The target is an ester cyclase from Actinomycetes.

Target sequence: MRRIYGEIFDEGRLELIDELFDPNMVNHTAPEAHRHGTAPVKALVSMLRSAFPDGRTEFEDFTAAGDVVVGRNWYSGTHVGEFMGNAPTGRTFRFRQMHWMRFDQHGPVVEHWGVRDDVTHLQQLGILG

Starting minibinder: MTLEEVFEALSKETLWDILELMQSQLEAGKRKSEKFDEKENFYVDKEFAEAFKKVAREKLGIS

Every structure and binding outcome here is a computational prediction, not a measurement.

What happens when the binder takes the swaps Phe7Asn and Leu10Ile?

It greatly underperforms the parent, the best design so far, in silico. Originally Phe7, in helix 1, rests on target Trp100 and loop residue Leu10 on target Thr63; the variant cannot be placed reliably. Trading an aromatic ring for a small polar group may be the cost, though neither swap is tested alone.

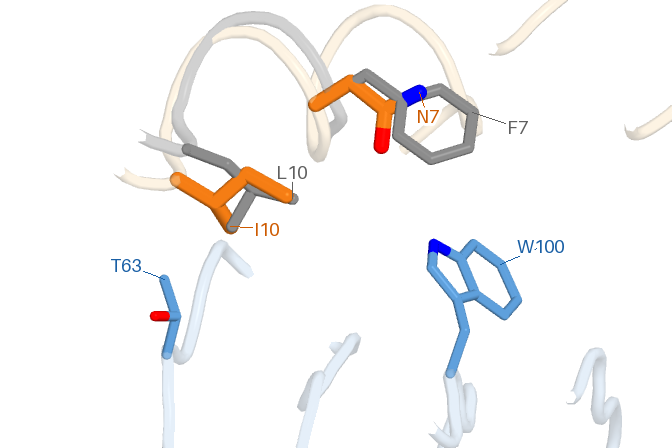
Phe7Asn and Leu10Ile near target Thr63 and Trp100, with old side chains gray, new ones orange and target residues blue. Only one of the repeated predictions is pictured each time, with dashes for its possible hydrogen bonds; the text follows the consensus of the predictions, so the two can differ.

How does the loop swap Tyr43Ala fare?

It outperforms the parent in silico and is carried forward. Tyr43 lies against target Thr29 and Ala30, while alanine makes no lasting contact. Elsewhere, binder Gln25 gains packing on target Arg116, and binder Lys32 hydrogen-bonds to the backbone of target Ile127. Removing the ring may let the binder settle better.

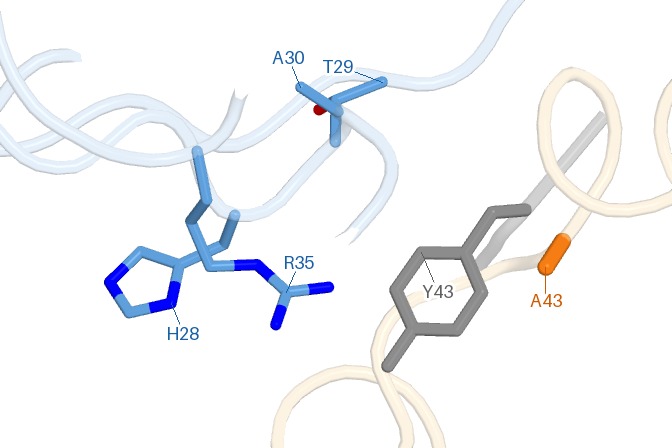
Tyr43Ala beside target His28, Thr29, Ala30 and Arg35.

What about Thr14Gln in helix 2 with Asn41Trp in the loop?

This step matches the parent in silico and is not kept. Position 14 moves its hydrogen bond from target Arg72 to Thr63. Trp41 retains the backbone bond to target Arg116 and adds packing there and on Leu44 and Met84, but binder Gln25 loses its own packing on that arginine.

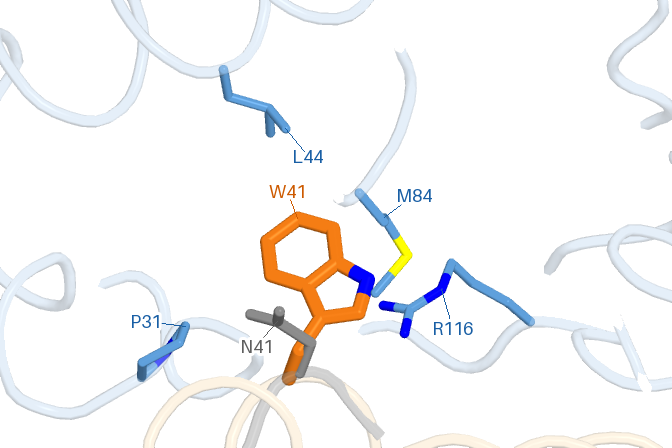
Asn41Trp with target Pro31, Leu44, Met84 and Arg116.

What do Asp17Trp in helix 2 and Phe48Gly in helix 3 do?

They underperform by a wide margin in silico. In the parent, Asp17 forms a salt bridge with target Arg72, and Phe48 packs against target Trp100, Trp113 and Val115. No dependable pose remains, which could reflect losing the charge, the ring or both.

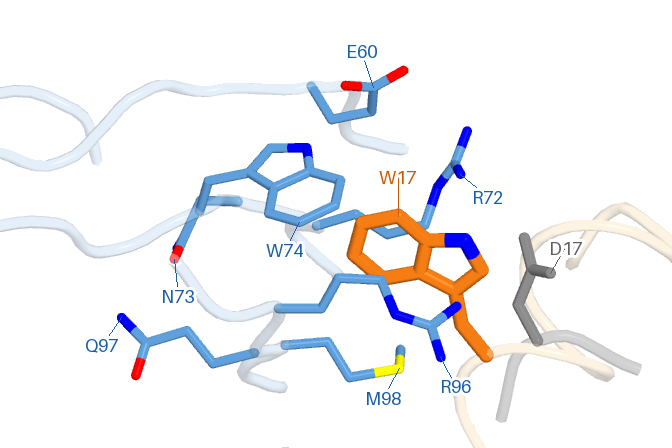
Asp17Trp amid target residues including Arg72, Trp74 and Arg96.

How do Trp16Arg in helix 2 and Ala49Leu in helix 3 compare with the parent?

In silico, they underperform it. Neither position touches the target steadily, before or after. Binder Leu21 and Gln25 stop packing on target Arg116, but the contacts do not explain why.

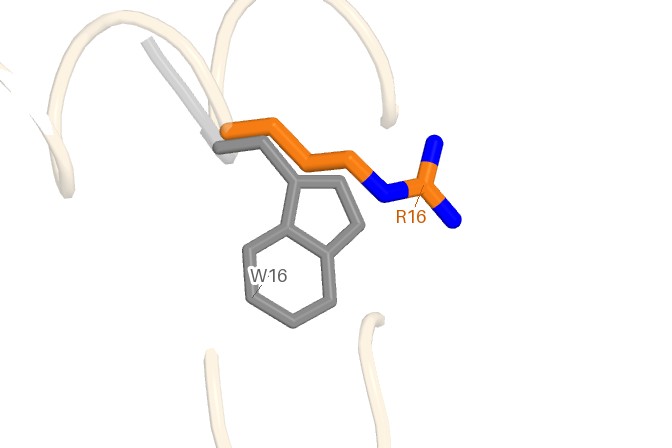
Trp16Arg, with no target residue close enough to draw.

What follows from Arg31Leu in helix 2 and Glu40Leu in the loop?

The pair underperforms in silico. Position 31 still meets target Leu128, while position 40 moves from target Pro31 to Phe83 and Met84. The contacts that binder Gln25 and Lys32 gained earlier disappear, so the new hydrophobic packing may come at the price of a rearranged loop.

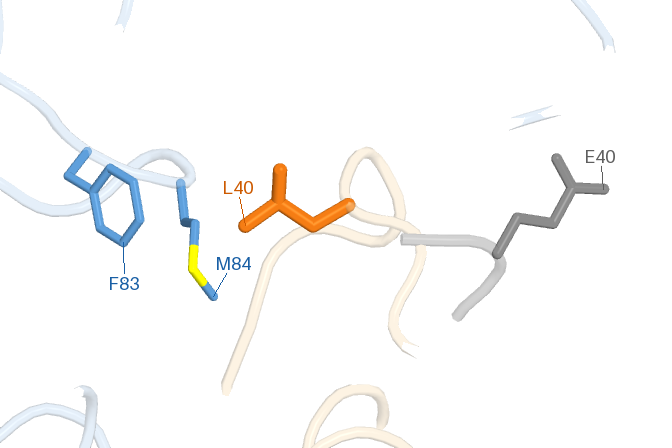
Glu40Leu near target Phe83 and Met84, with the old binder laid onto the new pose.

And Ile18Pro on its own?

It underperforms heavily in silico. Ile18 sits against target Met98 and Trp100, and with proline the binder finds no trustworthy placement. Proline lacks the backbone hydrogen that a helix needs, so it probably distorts helix 2.

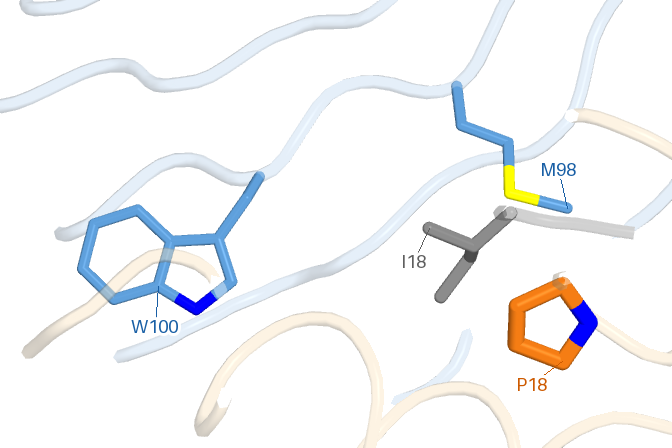
Ile18Pro beside target Met98 and Trp100.

Where do Phe42Ser in the loop and Lys54Arg in helix 3 lead?

To a design that underperforms in silico. Phe42 packs against target Met84, Asp118 and Leu122, whereas serine holds no steady contact; position 54 has none either way. Binder Phe7 and Ile18 also leave target Trp100. The missing ring is the likelier cause, though it is not isolated.

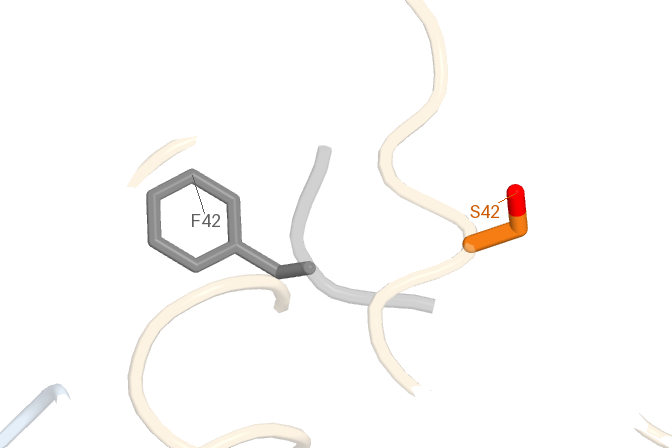
Phe42Ser, with the old binder laid onto the new pose and no target residue near enough to draw.

What is the effect of the loop swaps Met1Gln and Asp45Val?

The variant greatly underperforms in silico, and its pose is uncertain. In the parent, Met1 lies on target Ala65 and Gly66 and makes backbone hydrogen bonds to Asp67 and Arg102, while Asp45 rests on target His28 and Trp113. Disturbing either site could be responsible.

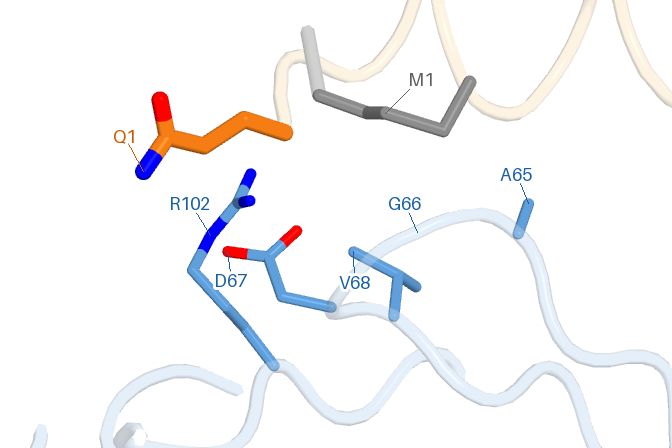
Met1Gln laid onto the earlier pose, near target Ala65, Gly66, Asp67, Val68 and Arg102.

How does Thr14Tyr do alone?

It ties with the parent in silico and is set aside. Tyrosine replaces the hydrogen bond to target Arg72 with one to Asp61 and packs against Val70, Arg72 and Met98. Broader contact here brings no predicted advantage.

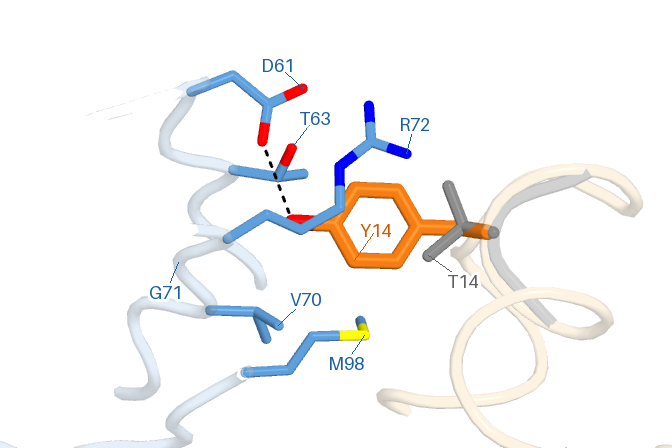
Thr14Tyr among target Asp61, Thr63, Val70, Gly71, Arg72 and Met98.

What if Ser24Val in helix 2 accompanies Lys32Arg in the loop?

The result underperforms severely in silico and has no reliable pose. In the parent, Ser24 hydrogen-bonds to target Asp117 and the backbone of Asp118 and Val119. Lys32 bonds to target Asn86 and the Ile127 backbone. Valine's lack of a hydroxyl is a plausible cause, but the arginine may contribute.

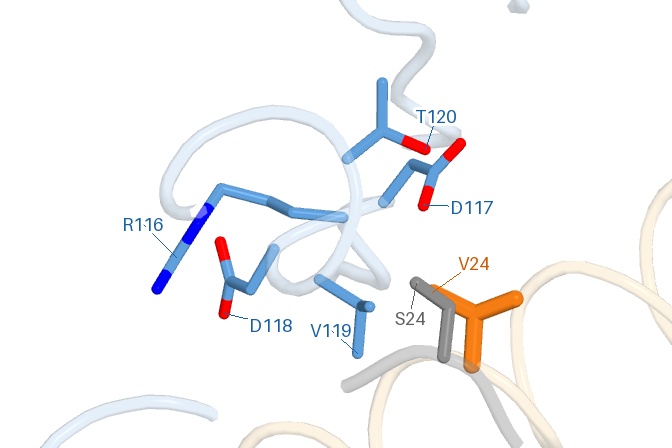
Ser24Val against target Arg116 through Thr120.

What comes of Leu21Ile in helix 2 with Asn41His?

This step underperforms in silico. Leu21 spans target Arg96 to Met98 and Val115 to Asp117, but isoleucine, branched nearer the backbone, keeps only Arg96, Val115 and Asp117. Position 41 trades its backbone bond to target Arg116 for packing on Met84. The pose shifts, and binder Ser24 loses target Asp117; either swap could be behind this.

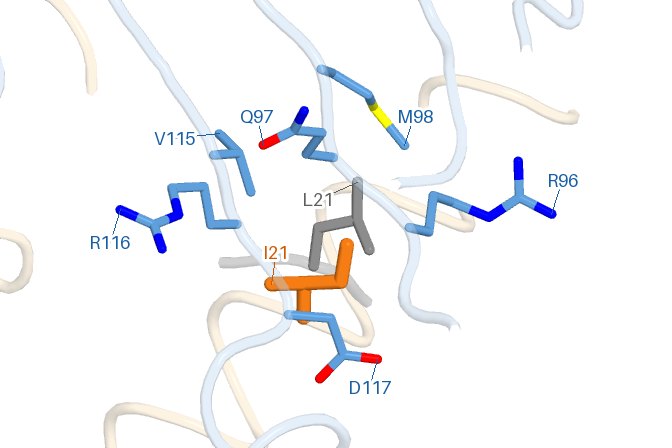
Leu21Ile with target Arg96 to Met98 and Val115 to Asp117.

How does Thr14Gln fare alongside Lys32Val?

The design is level with the parent in silico, so neither swap is kept. Gln14 bonds to target Thr63 instead of Arg72, which it now packs against. Val32 gives up lysine's hydrogen bonds and moves from target Leu122 to Met84, while binder Lys35 takes over the bond to target Ile127. Gains and losses may cancel.

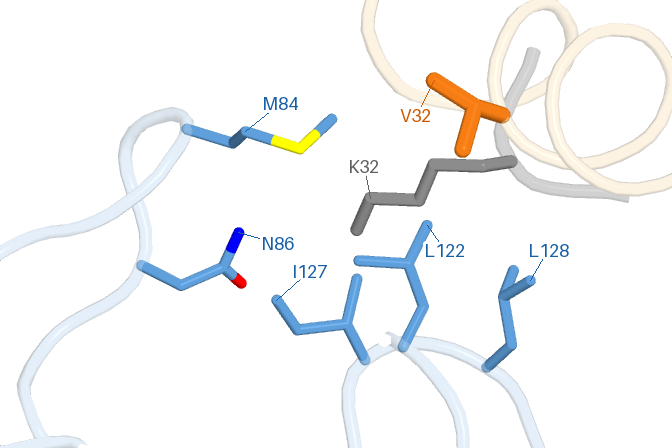
Lys32Val near target Met84, Asn86, Leu122, Ile127 and Leu128.

And Lys32Val alongside Asn41Trp?

This combination outperforms in silico and becomes the parent. Val32 loses lysine's hydrogen bonds and only grazes target Leu122 and Leu128. Trp41 keeps the backbone bond to target Arg116 and spreads over Thr29, Ala30, Pro31, Leu44 and Met84, while binder Phe36 gains target Met84 and Leu122. Aromatic rings seem to suit this largely nonpolar surface. Neither swap brought a gain with Thr14Gln, so they may depend on each other.

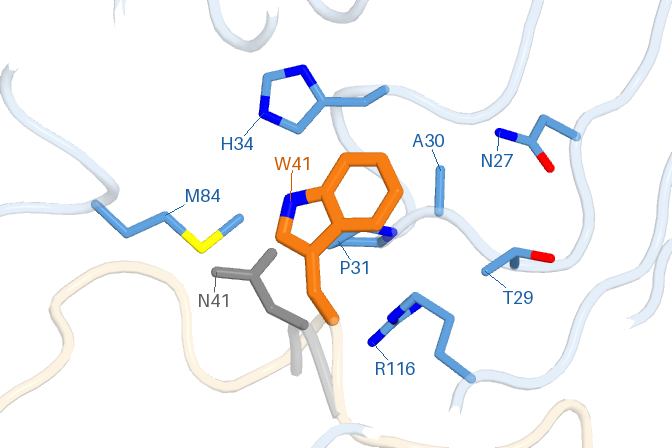
Asn41Trp among target residues including Thr29, Pro31, Met84 and Arg116.

What happens with Thr14Gln and Ile18Val, both in helix 2?

They outperform the parent in silico, and both are kept. Thr14 only brushes target Arg72 and Met98, whereas Gln14 hydrogen-bonds to target Thr63 and packs against Arg72. The smaller Val18 still meets target Met98 and Trp100, and binder Leu10 gains target Val70. Earlier steps containing Thr14Gln were neutral, so the gain may involve valine or the altered loop.

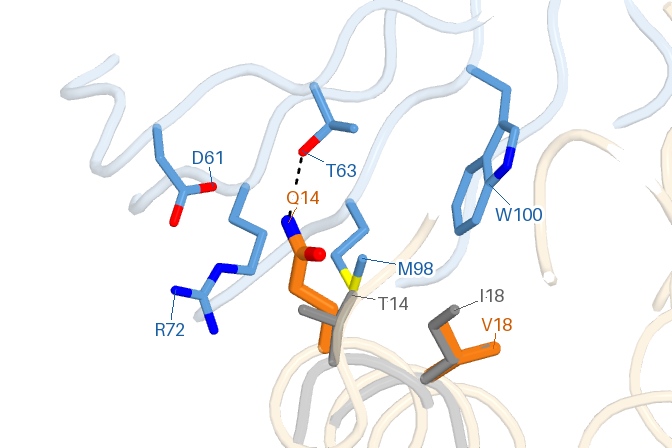
Thr14Gln and Ile18Val with target Asp61, Thr63, Arg72, Met98 and Trp100.

What about Phe36Met in the loop with Lys46Pro in helix 3?

In silico, the pair underperforms by a large margin. Phe36 covers target Met84, Leu122 and Ile127, but methionine keeps only Ile127, and binder Asp37 loses its backbone bond to target Met84. Position 46 has no stable contact in either form, though proline could alter the backbone, so the cause remains unresolved.

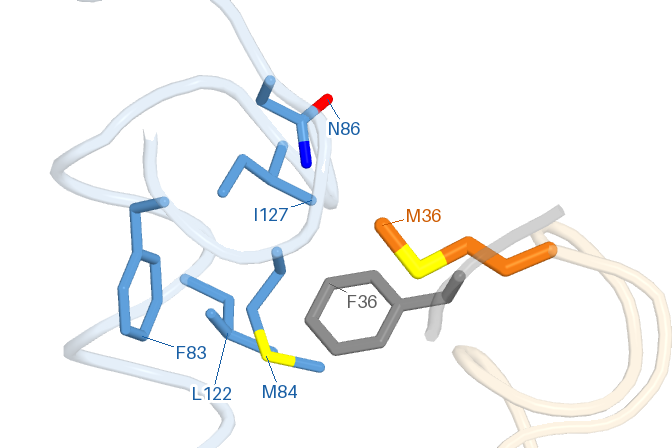
Phe36Met near target Phe83, Met84, Asn86, Leu122 and Ile127.

Which design is best overall?

The one carrying Thr14Gln, Ile18Val, Lys32Val, Asn41Trp and Tyr43Ala far outperforms the start in silico and has a confidently predicted interface.

Its sequence: MTLEEVFEALSKEQLWDVLELMQSQLEAGKRVSEKFDEKEWFAVDKEFAEAFKKVAREKLGIS

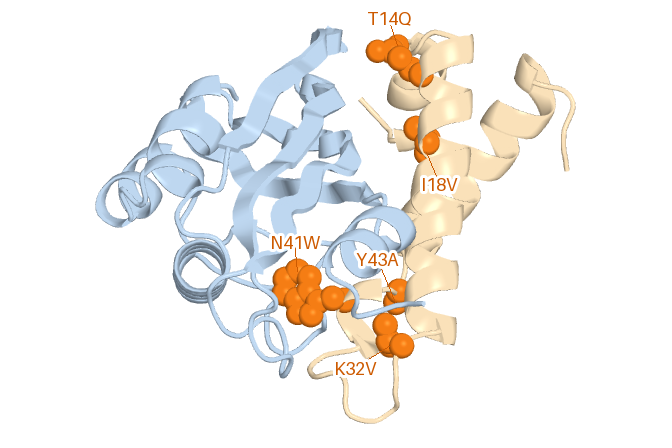
The final complex, with the target pale blue, the binder pale orange and side chains that differ from the start as orange spheres.

What does this target want from a binder?

The predictions favor hydrophobic cover for the target's strand residues Met98, Trp100, Trp113 and Val115, supplied by binder Phe7, Val18, Leu21 and Phe48. Around these, they favor matched polar groups: Ser24's small hydroxyl at target Asp117 to Val119, acidic Asp17 at target Arg72 and Arg96, and Gln14, a more tolerant position, at target Thr63. Binder Met1 and Asp45 add further contacts.

In the binder's long loop, they favor aromatic side chains at 36, 41 and 42, against target Pro31, Met84, Leu122 and Ile127, together with valine at 32 and a small residue at 43. They disfavor proline within helix 2 and, judging from paired swaps, removing the rings at 7, 36, 42 or 48 or the polar groups at 17 and 24. Extra contacts alone do not ensure better predicted binding.